User: The target is methylated-DNA--protein-cysteine methyltransferase from an Acidobacteriota bacterium.

Target sequence: MEIPIVTALYCDIVPTPIGPVRLLGSEDAIEQLFLTEDGPPPGAVLRPNFGGFAARLRAYFGGDVQALETLPVNPPGTPFQQEVWRELRRVGPGSTVSYGELAKRVQRPDASRAVGMANARNPVALVIPCHRVIGSNGKLTGYAYGLDAKRWLLRHEGALLL

Starting minibinder: SPEEARRALFEAMREQMRQMLAERGDMSEEERATIERLLDLLERQARGDEDVSDDVLARFLDELDDDDYERAIEFMQMFHRFLMRLAQ

A model of the two together, with the target as the first chain:
């Protein structure tokens, strides 16, 4: 006899200086983190600060830029996407990486555009730091939530002085 | 049916993005057509067309100049956000 494990999908909505953030996941890991004005999706249980994740987000925006670095994530994706996201997490606050450099780190040095594609499909913003990927010429390339938000995050983390 | 509901939502999303493309005065007709082809590939992949792998998308992106690539990533990001909302 197997005891069924009912895994609720929890939702939390956290105001931040760059807009409201919606978290989806379990007590054990974040599955989605998006800047969105959307409420909880159907079937999700609104549970403030599930897993302690909202407290860590507030700490991050309050100046503890290291607060997100060890958070558990469970992002859905292909093996290649997950490898890119894993290498992204090695890029700490205050640092940036080019698409080409990231491609080298995933052992695909000729695949910088495929890496850019994986970066664009990041389901857990901030914690998987797709905002820390910039052009090899230092140009801020696109960001899912706008270049103003990307610039704000990089400045907040000390990677961009302007 | 659920399948028909998903199709209708994809149609609404494509109409939204087409309208955004039409409103951008900084794009030629060729650049708009490039984004339309990208959106078609993304929708086909999202609907389970196994002929549209990530390798197919990567090759499509590799053919673009840098400005078209940046634009393509912008629309890919918007499409991804839509899928995450839809999959809820």
């Amino acid at each position: 006899m197997e005891i069924p494990i009912v895994t609720a999908l929890y939702c939390d909505i956290v105001p931040t200086p760059i807009g409201p953030v919606r978290l989806l996941g379990s007590e054990d890991a974040i599955e989605q983190l998006f800047l969105t004005e959307d409420g909880p999706p159907p079937g999700a249980v609104l549970r403030p600060n599930f897993g302690g994740f909202a407290a860590r987000l507030r700490a991050y925006f309050g100046g503890d830029v290291q607060a997100l670095e060890t958070l558990p994530v469970n992002p859905p994706g292909t093996p290649f996407q997950q490898e890119v996201w894993r290498e992204l997490r090695r890029v700490g606050p205050g640092s940036t990486v080019s698409y080409g450099e990231l491609a080298k780190r995933v052992q695909r040095p000729d695949a910088s555009r495929a890496v850019g594609m994986a970066n664009a499909r990041n389901p857990v913003a901030l914690v998987i730091p797709c905002h820390r990927v910039i052009g090899s010429n230092g140009k801020l390339t696109g960001y899912a939530y706008g270049l103003d938000a990307k610039r704000w995050l990089l400045r907040h983390e000390g990677a961009l002085l302007l | 049916s659920p399948e028909e509901a998903r199709r209708a939502l994809f149609e609404a999303m494509r109409e939204q993005m087409r309208q955004m493309l039409a409103e951008r005065g900084d794009m030629s007709e060729e650049e708009r057509a490039t984004i339309e082809r990208l959106l078609d590939l993304l929708e086909r992949q999202a609907r389970g067309d196994e002929d549209v792998s990530d390798d197919v998308l990567a090759r499509f992106l590799d053919e673009l100049d840098d400005d078209d690539y940046e634009r393509a990533i912008e629309f890919m990001q918007m499409f991804h956000r839509f899928l995450m909302r839809l999959a809820q």

Expert: Every structure and every effect on binding here is a computational prediction, not a measurement.

User: Would Q45S in the binder be expected to raise or lower binding?

Expert: Lower it, most likely. Gln45, on the binder's second helix, hydrogen-bonds to target Arg121. Serine appears too short to reach it and only grazes target Met1. Binder Leu61 also loses its backbone hydrogen bond to target Arg113. The start remains the working design.

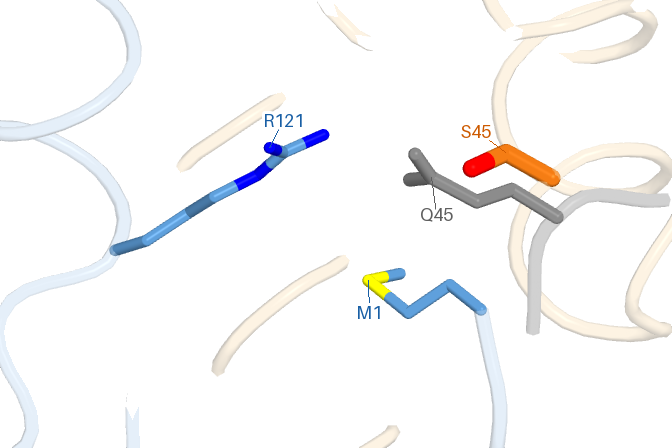
Q45S near target Met1 and Arg121, with the old side chain gray, the new one orange and target residues blue. The close-ups each come from a single predicted structure, whose polar contacts are dashed; the discussion ignores those that don't recur across predictions.

User: Is the L61F, R85Y variant predicted to out-bind the working design?

Expert: No, it is predicted to fall short. On helix 3, Phe61 keeps leucine's contacts with target Arg113 and Met117. On helix 4, Tyr85 trades a salt bridge with target Asp38 for contact with Asp38 and Arg22. Binder Asp54 also slips off target Met117. Either mutation could be responsible, and neither is kept.

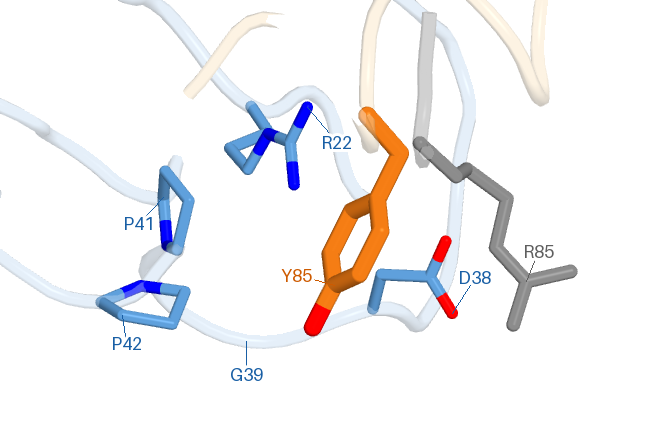
R85Y with target Arg22, Asp38, Pro41 and Pro42.

User: Does R85L alone push the computed affinity up or down?

Expert: Neither direction, the prediction suggests. Leucine gives up the salt bridge and rests against target Thr36, while binder Tyr69 gains contacts with target Tyr99 and Ser112. The bridge seems replaceable, but the working design keeps Arg85.

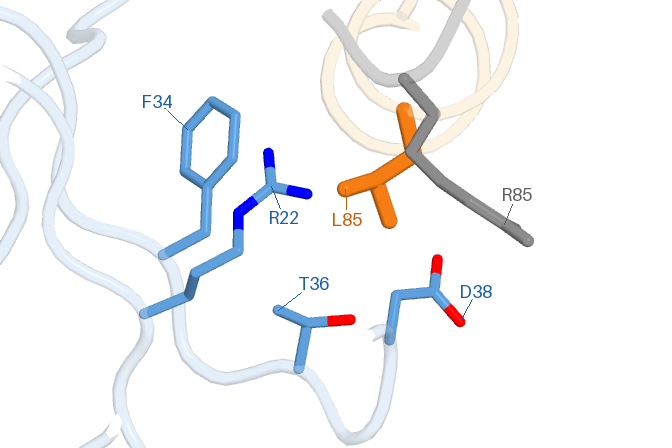
R85L with target Arg22, Phe34, Thr36 and Asp38.

User: Would the L61K variant be expected to bind less well than the working design?

Expert: Yes, much weaker binding is predicted, and the binder cannot be placed reliably. Leu61 lies against target Met117, with its backbone bonded to Arg113. Lysine probably brings an unwelcome positive charge to a greasy spot beside that arginine. Leu61 stays.

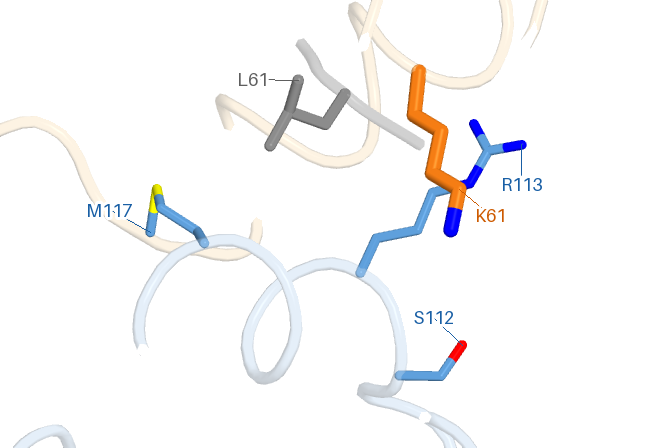
L61K overlaid on the earlier pose, by target Ser112, Arg113 and Met117.

User: How would A58F, L61K, Y69F and I73T together change the interaction?

Expert: They are predicted to weaken it greatly, leaving no dependable pose, and are dropped. In the working design, Ala58 and Ile73 skim the target helix around Met117, and Tyr69 leans on target Arg113. Since L61K alone causes a large loss, this step says little about the other three.

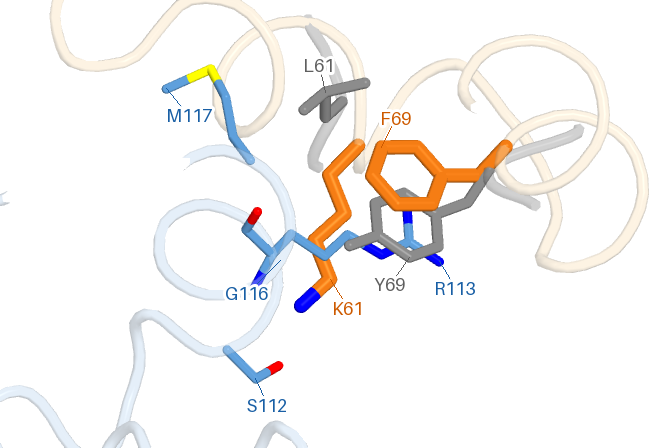
Y69F and L61K overlaid on the earlier pose, by target Arg113, Gly116 and Met117.

User: What is the expected affinity change for D54T with D62Y?

Expert: A large expected decrease, with the pose uncertain, so both are discarded. On helix 3, Asp54 touches target Met117 and forms a salt bridge with Arg121, while Asp62 brushes target Arg113. Removing two acids near arginines plausibly hurts, though their effects cannot be separated.

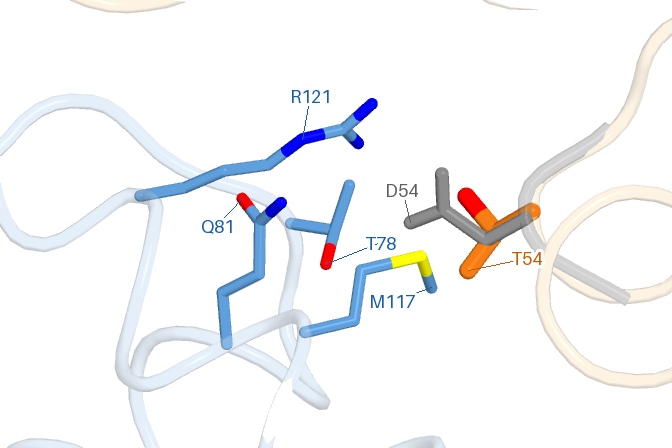
D54T overlaid on the earlier pose, by target Met117 and Arg121.

User: Would L57N with Y69L be expected to raise or lower binding?

Expert: Lower it, according to the prediction. Asn57 still meets target Met117 and Leu69 still meets Arg113. Helix 4 gains contacts with target Tyr99, Gly142 and Phe34 but loses others with Tyr143 and Gln32. A polar amide may suit methionine poorly, or leucine may cover arginine less well than a ring does. Neither is kept.

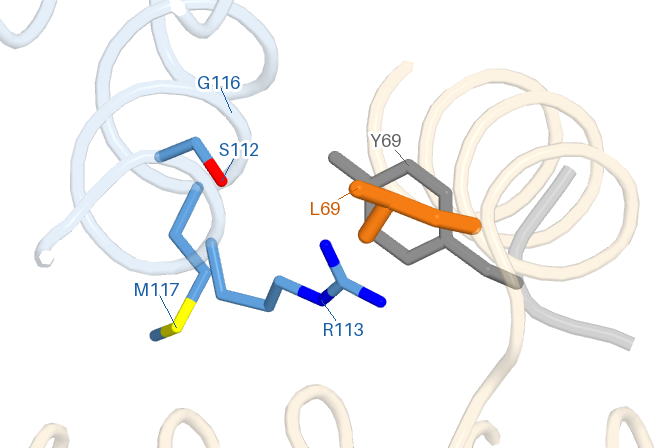
Y69L with target Ser112, Arg113, Gly116 and Met117.

User: Can a variant with L61A, D62F, E63D and I73E be expected to out-bind the working design?

Expert: No, it is predicted to fall far short, without a trustworthy pose, and is set aside. It shrinks the leucine against target Met117, alters two acids at the fringe of target Arg113, and puts a charge near target Gly116 and Ala120. Lost hydrophobic cover is one possible cause.

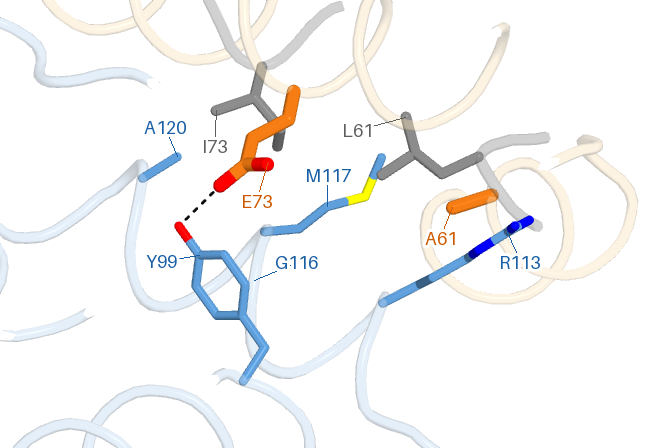
I73E and L61A with target Arg113, Gly116, Met117 and Ala120.

User: Does Y69D push the predicted affinity up or down?

Expert: Sharply down in the prediction, with no clear placement of the binder. An acid might seem a natural partner for target Arg113, but Tyr69 offers it a broad surface to lie against. Aspartate is probably too small and polar for that role, so tyrosine stays.

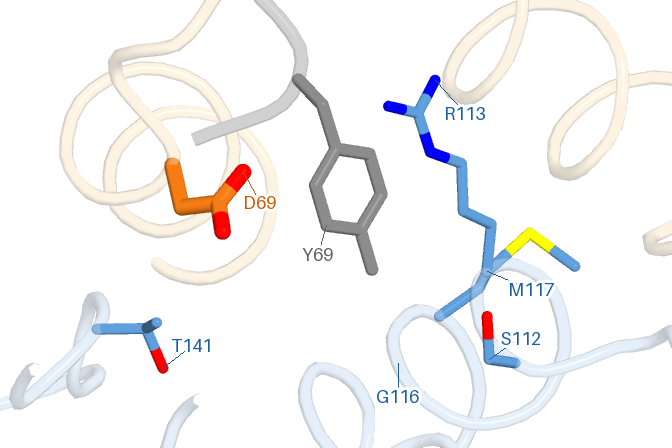
Y69D overlaid on the earlier pose, by target Ser112, Arg113 and Met117.

User: Is weaker binding expected from L57R, L64I, D65N and R81Y together?

Expert: Yes, far weaker binding is predicted, and the pose is unresolved. Leu57's place against target Met117 now falls to a charged residue. Leu64 and Asp65 sit in the loop beside target Arg113, which Leu64's backbone binds. Arg81 bonds to target Ala144's backbone and touches Tyr145. The set disturbs too many sites to blame one, and is dropped.

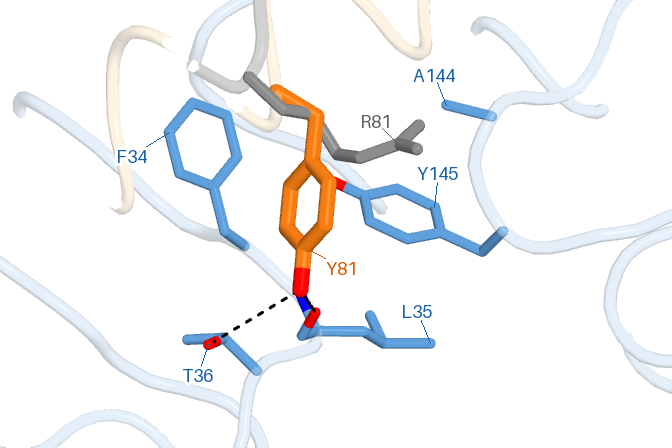
R81Y with target Phe34, Ala144 and Tyr145.

User: How would D65W with Q77L change the interaction?

Expert: The pair is predicted to weaken it severely, with no credible pose, so neither is adopted. Asp65 only just reaches target Arg113, whereas Gln77 nestles against target Ala120, Tyr143 and Ala144, bonding to Ala144's backbone. Leucine cannot make that bond, but the bulky tryptophan in the loop could equally be at fault.

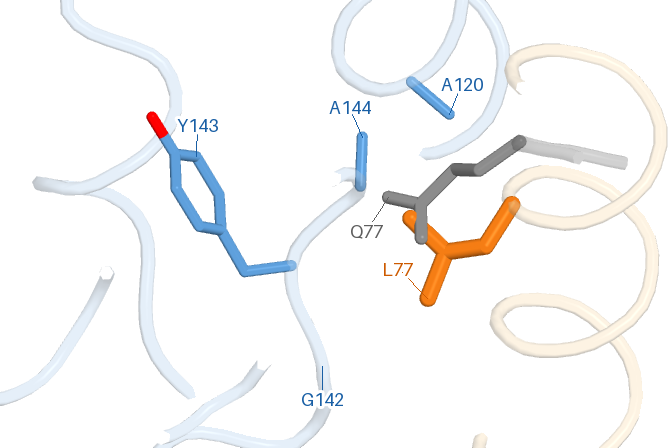
Q77L with target Ala120, Gly142, Tyr143 and Ala144.

User: What is the expected affinity change for M78K?

Expert: A predicted increase, and Lys78 joins the working design. Neither side chain at this helix 4 position holds a steady target contact here. Binder Asp54 moves from target Met117 and Arg121 to target Thr78 and Phe80, and binder Leu57 leaves Met117. These contacts do not readily explain the gain.

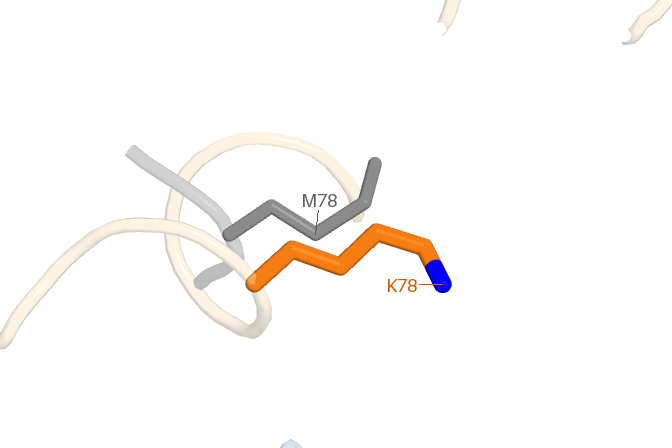
M78K, with no target residue close enough to draw.

User: Would Y69F, Q77M, R81V and R85K together be expected to raise or lower binding?

Expert: Raise it, most likely, and all four are carried forward. Phe69 stays against target Arg113, losing tyrosine's hydrogen bond to its backbone but adding target Tyr99. Met77 keeps target Tyr143 and Ala144 and regains Ala120. Val81 meets target Tyr145, where Arg81 was touching Phe34 and pairing with Asp38. Lys85 takes over that salt bridge and bonds to target Thr36, whereas Arg85 had lost steady contact.

The pose shifts too, returning binder Asp54 and Leu57 to their original partners. A better hydrophobic fit along helix 4 may be the reason for the gain, but the credit belongs to the set.

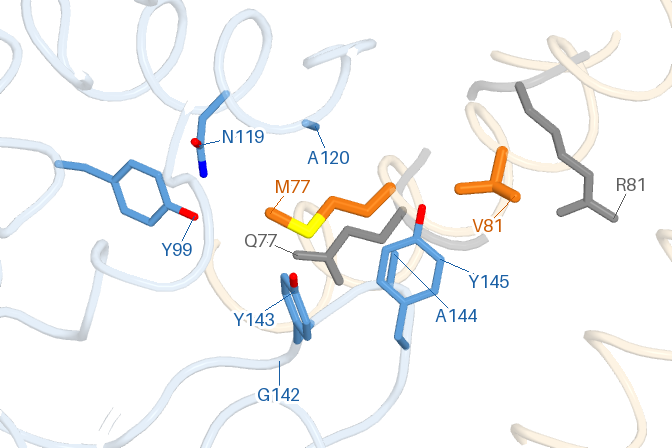
Q77M and R81V with target Ala120, Tyr143, Ala144 and Tyr145.

User: Is the A58L, Q88N variant expected to out-bind the working design?

Expert: Yes, it is predicted to, and it becomes the working design. Ala58 hardly reaches target Met117, while leucine spans Arg113, Ala114 and Met117, plausibly filling a gap. At the binder's tail, Asn88 keeps target Pro41 and switches the hydrogen bond from Arg22 to Gln32. Binder Leu61 and Lys85 lose some packing. Either mutation could supply the gain.

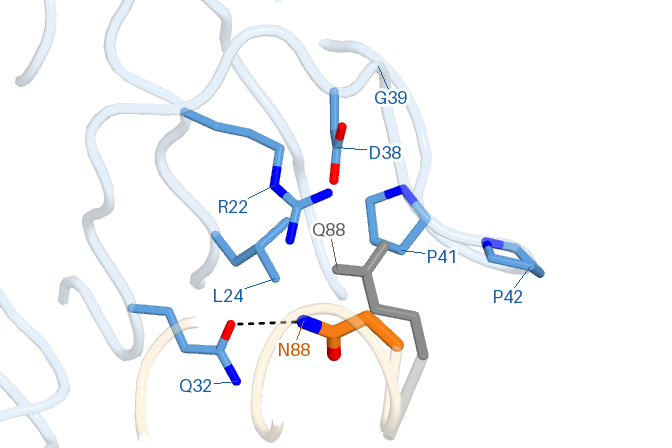
Q88N with target Arg22, Gln32 and Pro41.

User: Do E50P and H80Q push the computed affinity up or down?

Expert: Neither way, as modelled. Binder position 50 lies in a loop with no lasting target contact before or after. Gln80 stays against target Arg121 but loses histidine's bond to its backbone, which therefore may be dispensable. The working design is unchanged.

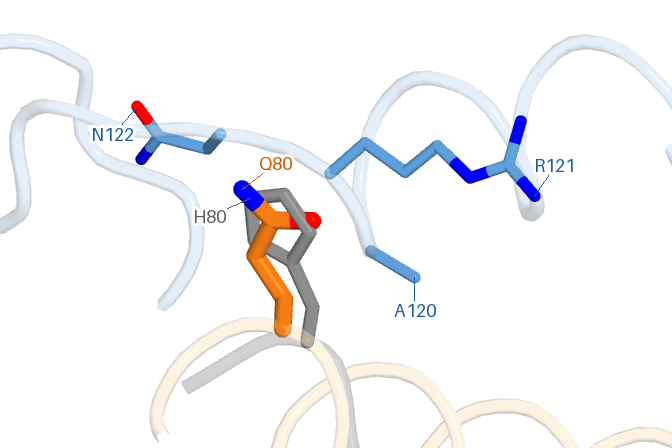
H80Q with target Ala120, Arg121 and Asn122.

User: Would a variant with L57K, L61V, E70V and M76N be expected to bind less well?

Expert: Yes, a large loss is predicted, with no reliable pose, so all four are dropped. Leu57, Leu61 and Met76 all lie against target Met117, and Met76 also covers Ala120. Making them charged, smaller and polar, respectively, probably dismantles that cluster, though changing Glu70 beside target Thr141 may contribute.

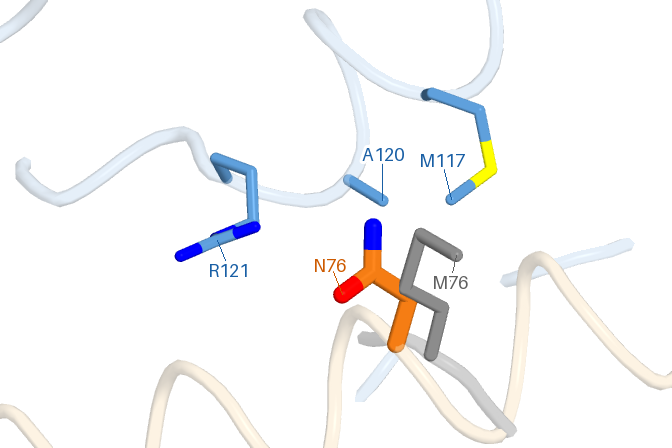
M76N with target Met117, Ala120 and Arg121.

User: Which design is best overall, and what does this target want?

Expert: The best carries A58L, Y69F, Q77M, M78K, R81V, R85K and Q88N. It is predicted to bind far better than the start, with a confidently modelled interface in which Lys78 now bonds to target Ala144's backbone.

Its sequence: SPEEARRALFEAMREQMRQMLAERGDMSEEERATIERLLDLLERQARGDEDVSDDVLLRFLDELDDDDFERAIEFMMKFHVFLMKLAN

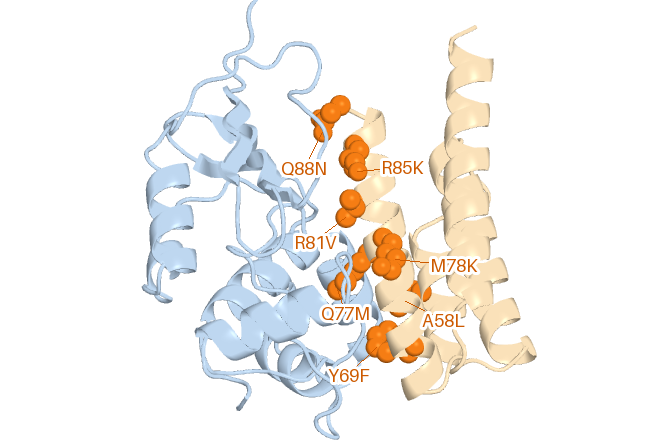
The final complex, target pale blue and binder pale orange, with side chains changed from the start as orange spheres.

The predictions favor hydrophobic side chains around target Met117, supplied by binder Leu57, Leu58, Leu61 and Met76. Target Arg113 suits an aromatic ring at binder position 69, a salt bridge from Asp66 and backbone bonds from Leu61 and Leu64. Target Arg121 is met by binder Gln45, Asp54 and His80.

Along helix 4, the favored combination sets Met77 and Val81 against the target's Tyr143 to Tyr145 loop, Met84 against target Gln32 and Phe34, and Lys85 by target Asp38, although position 85 tolerates leucine in the starting design.

The clearest things to avoid are lysine at 61, aspartate at 69 and serine at 45. Combined mutations also argue, less directly, against polar or smaller residues around target Met117 and against removing the acids near the target's arginines.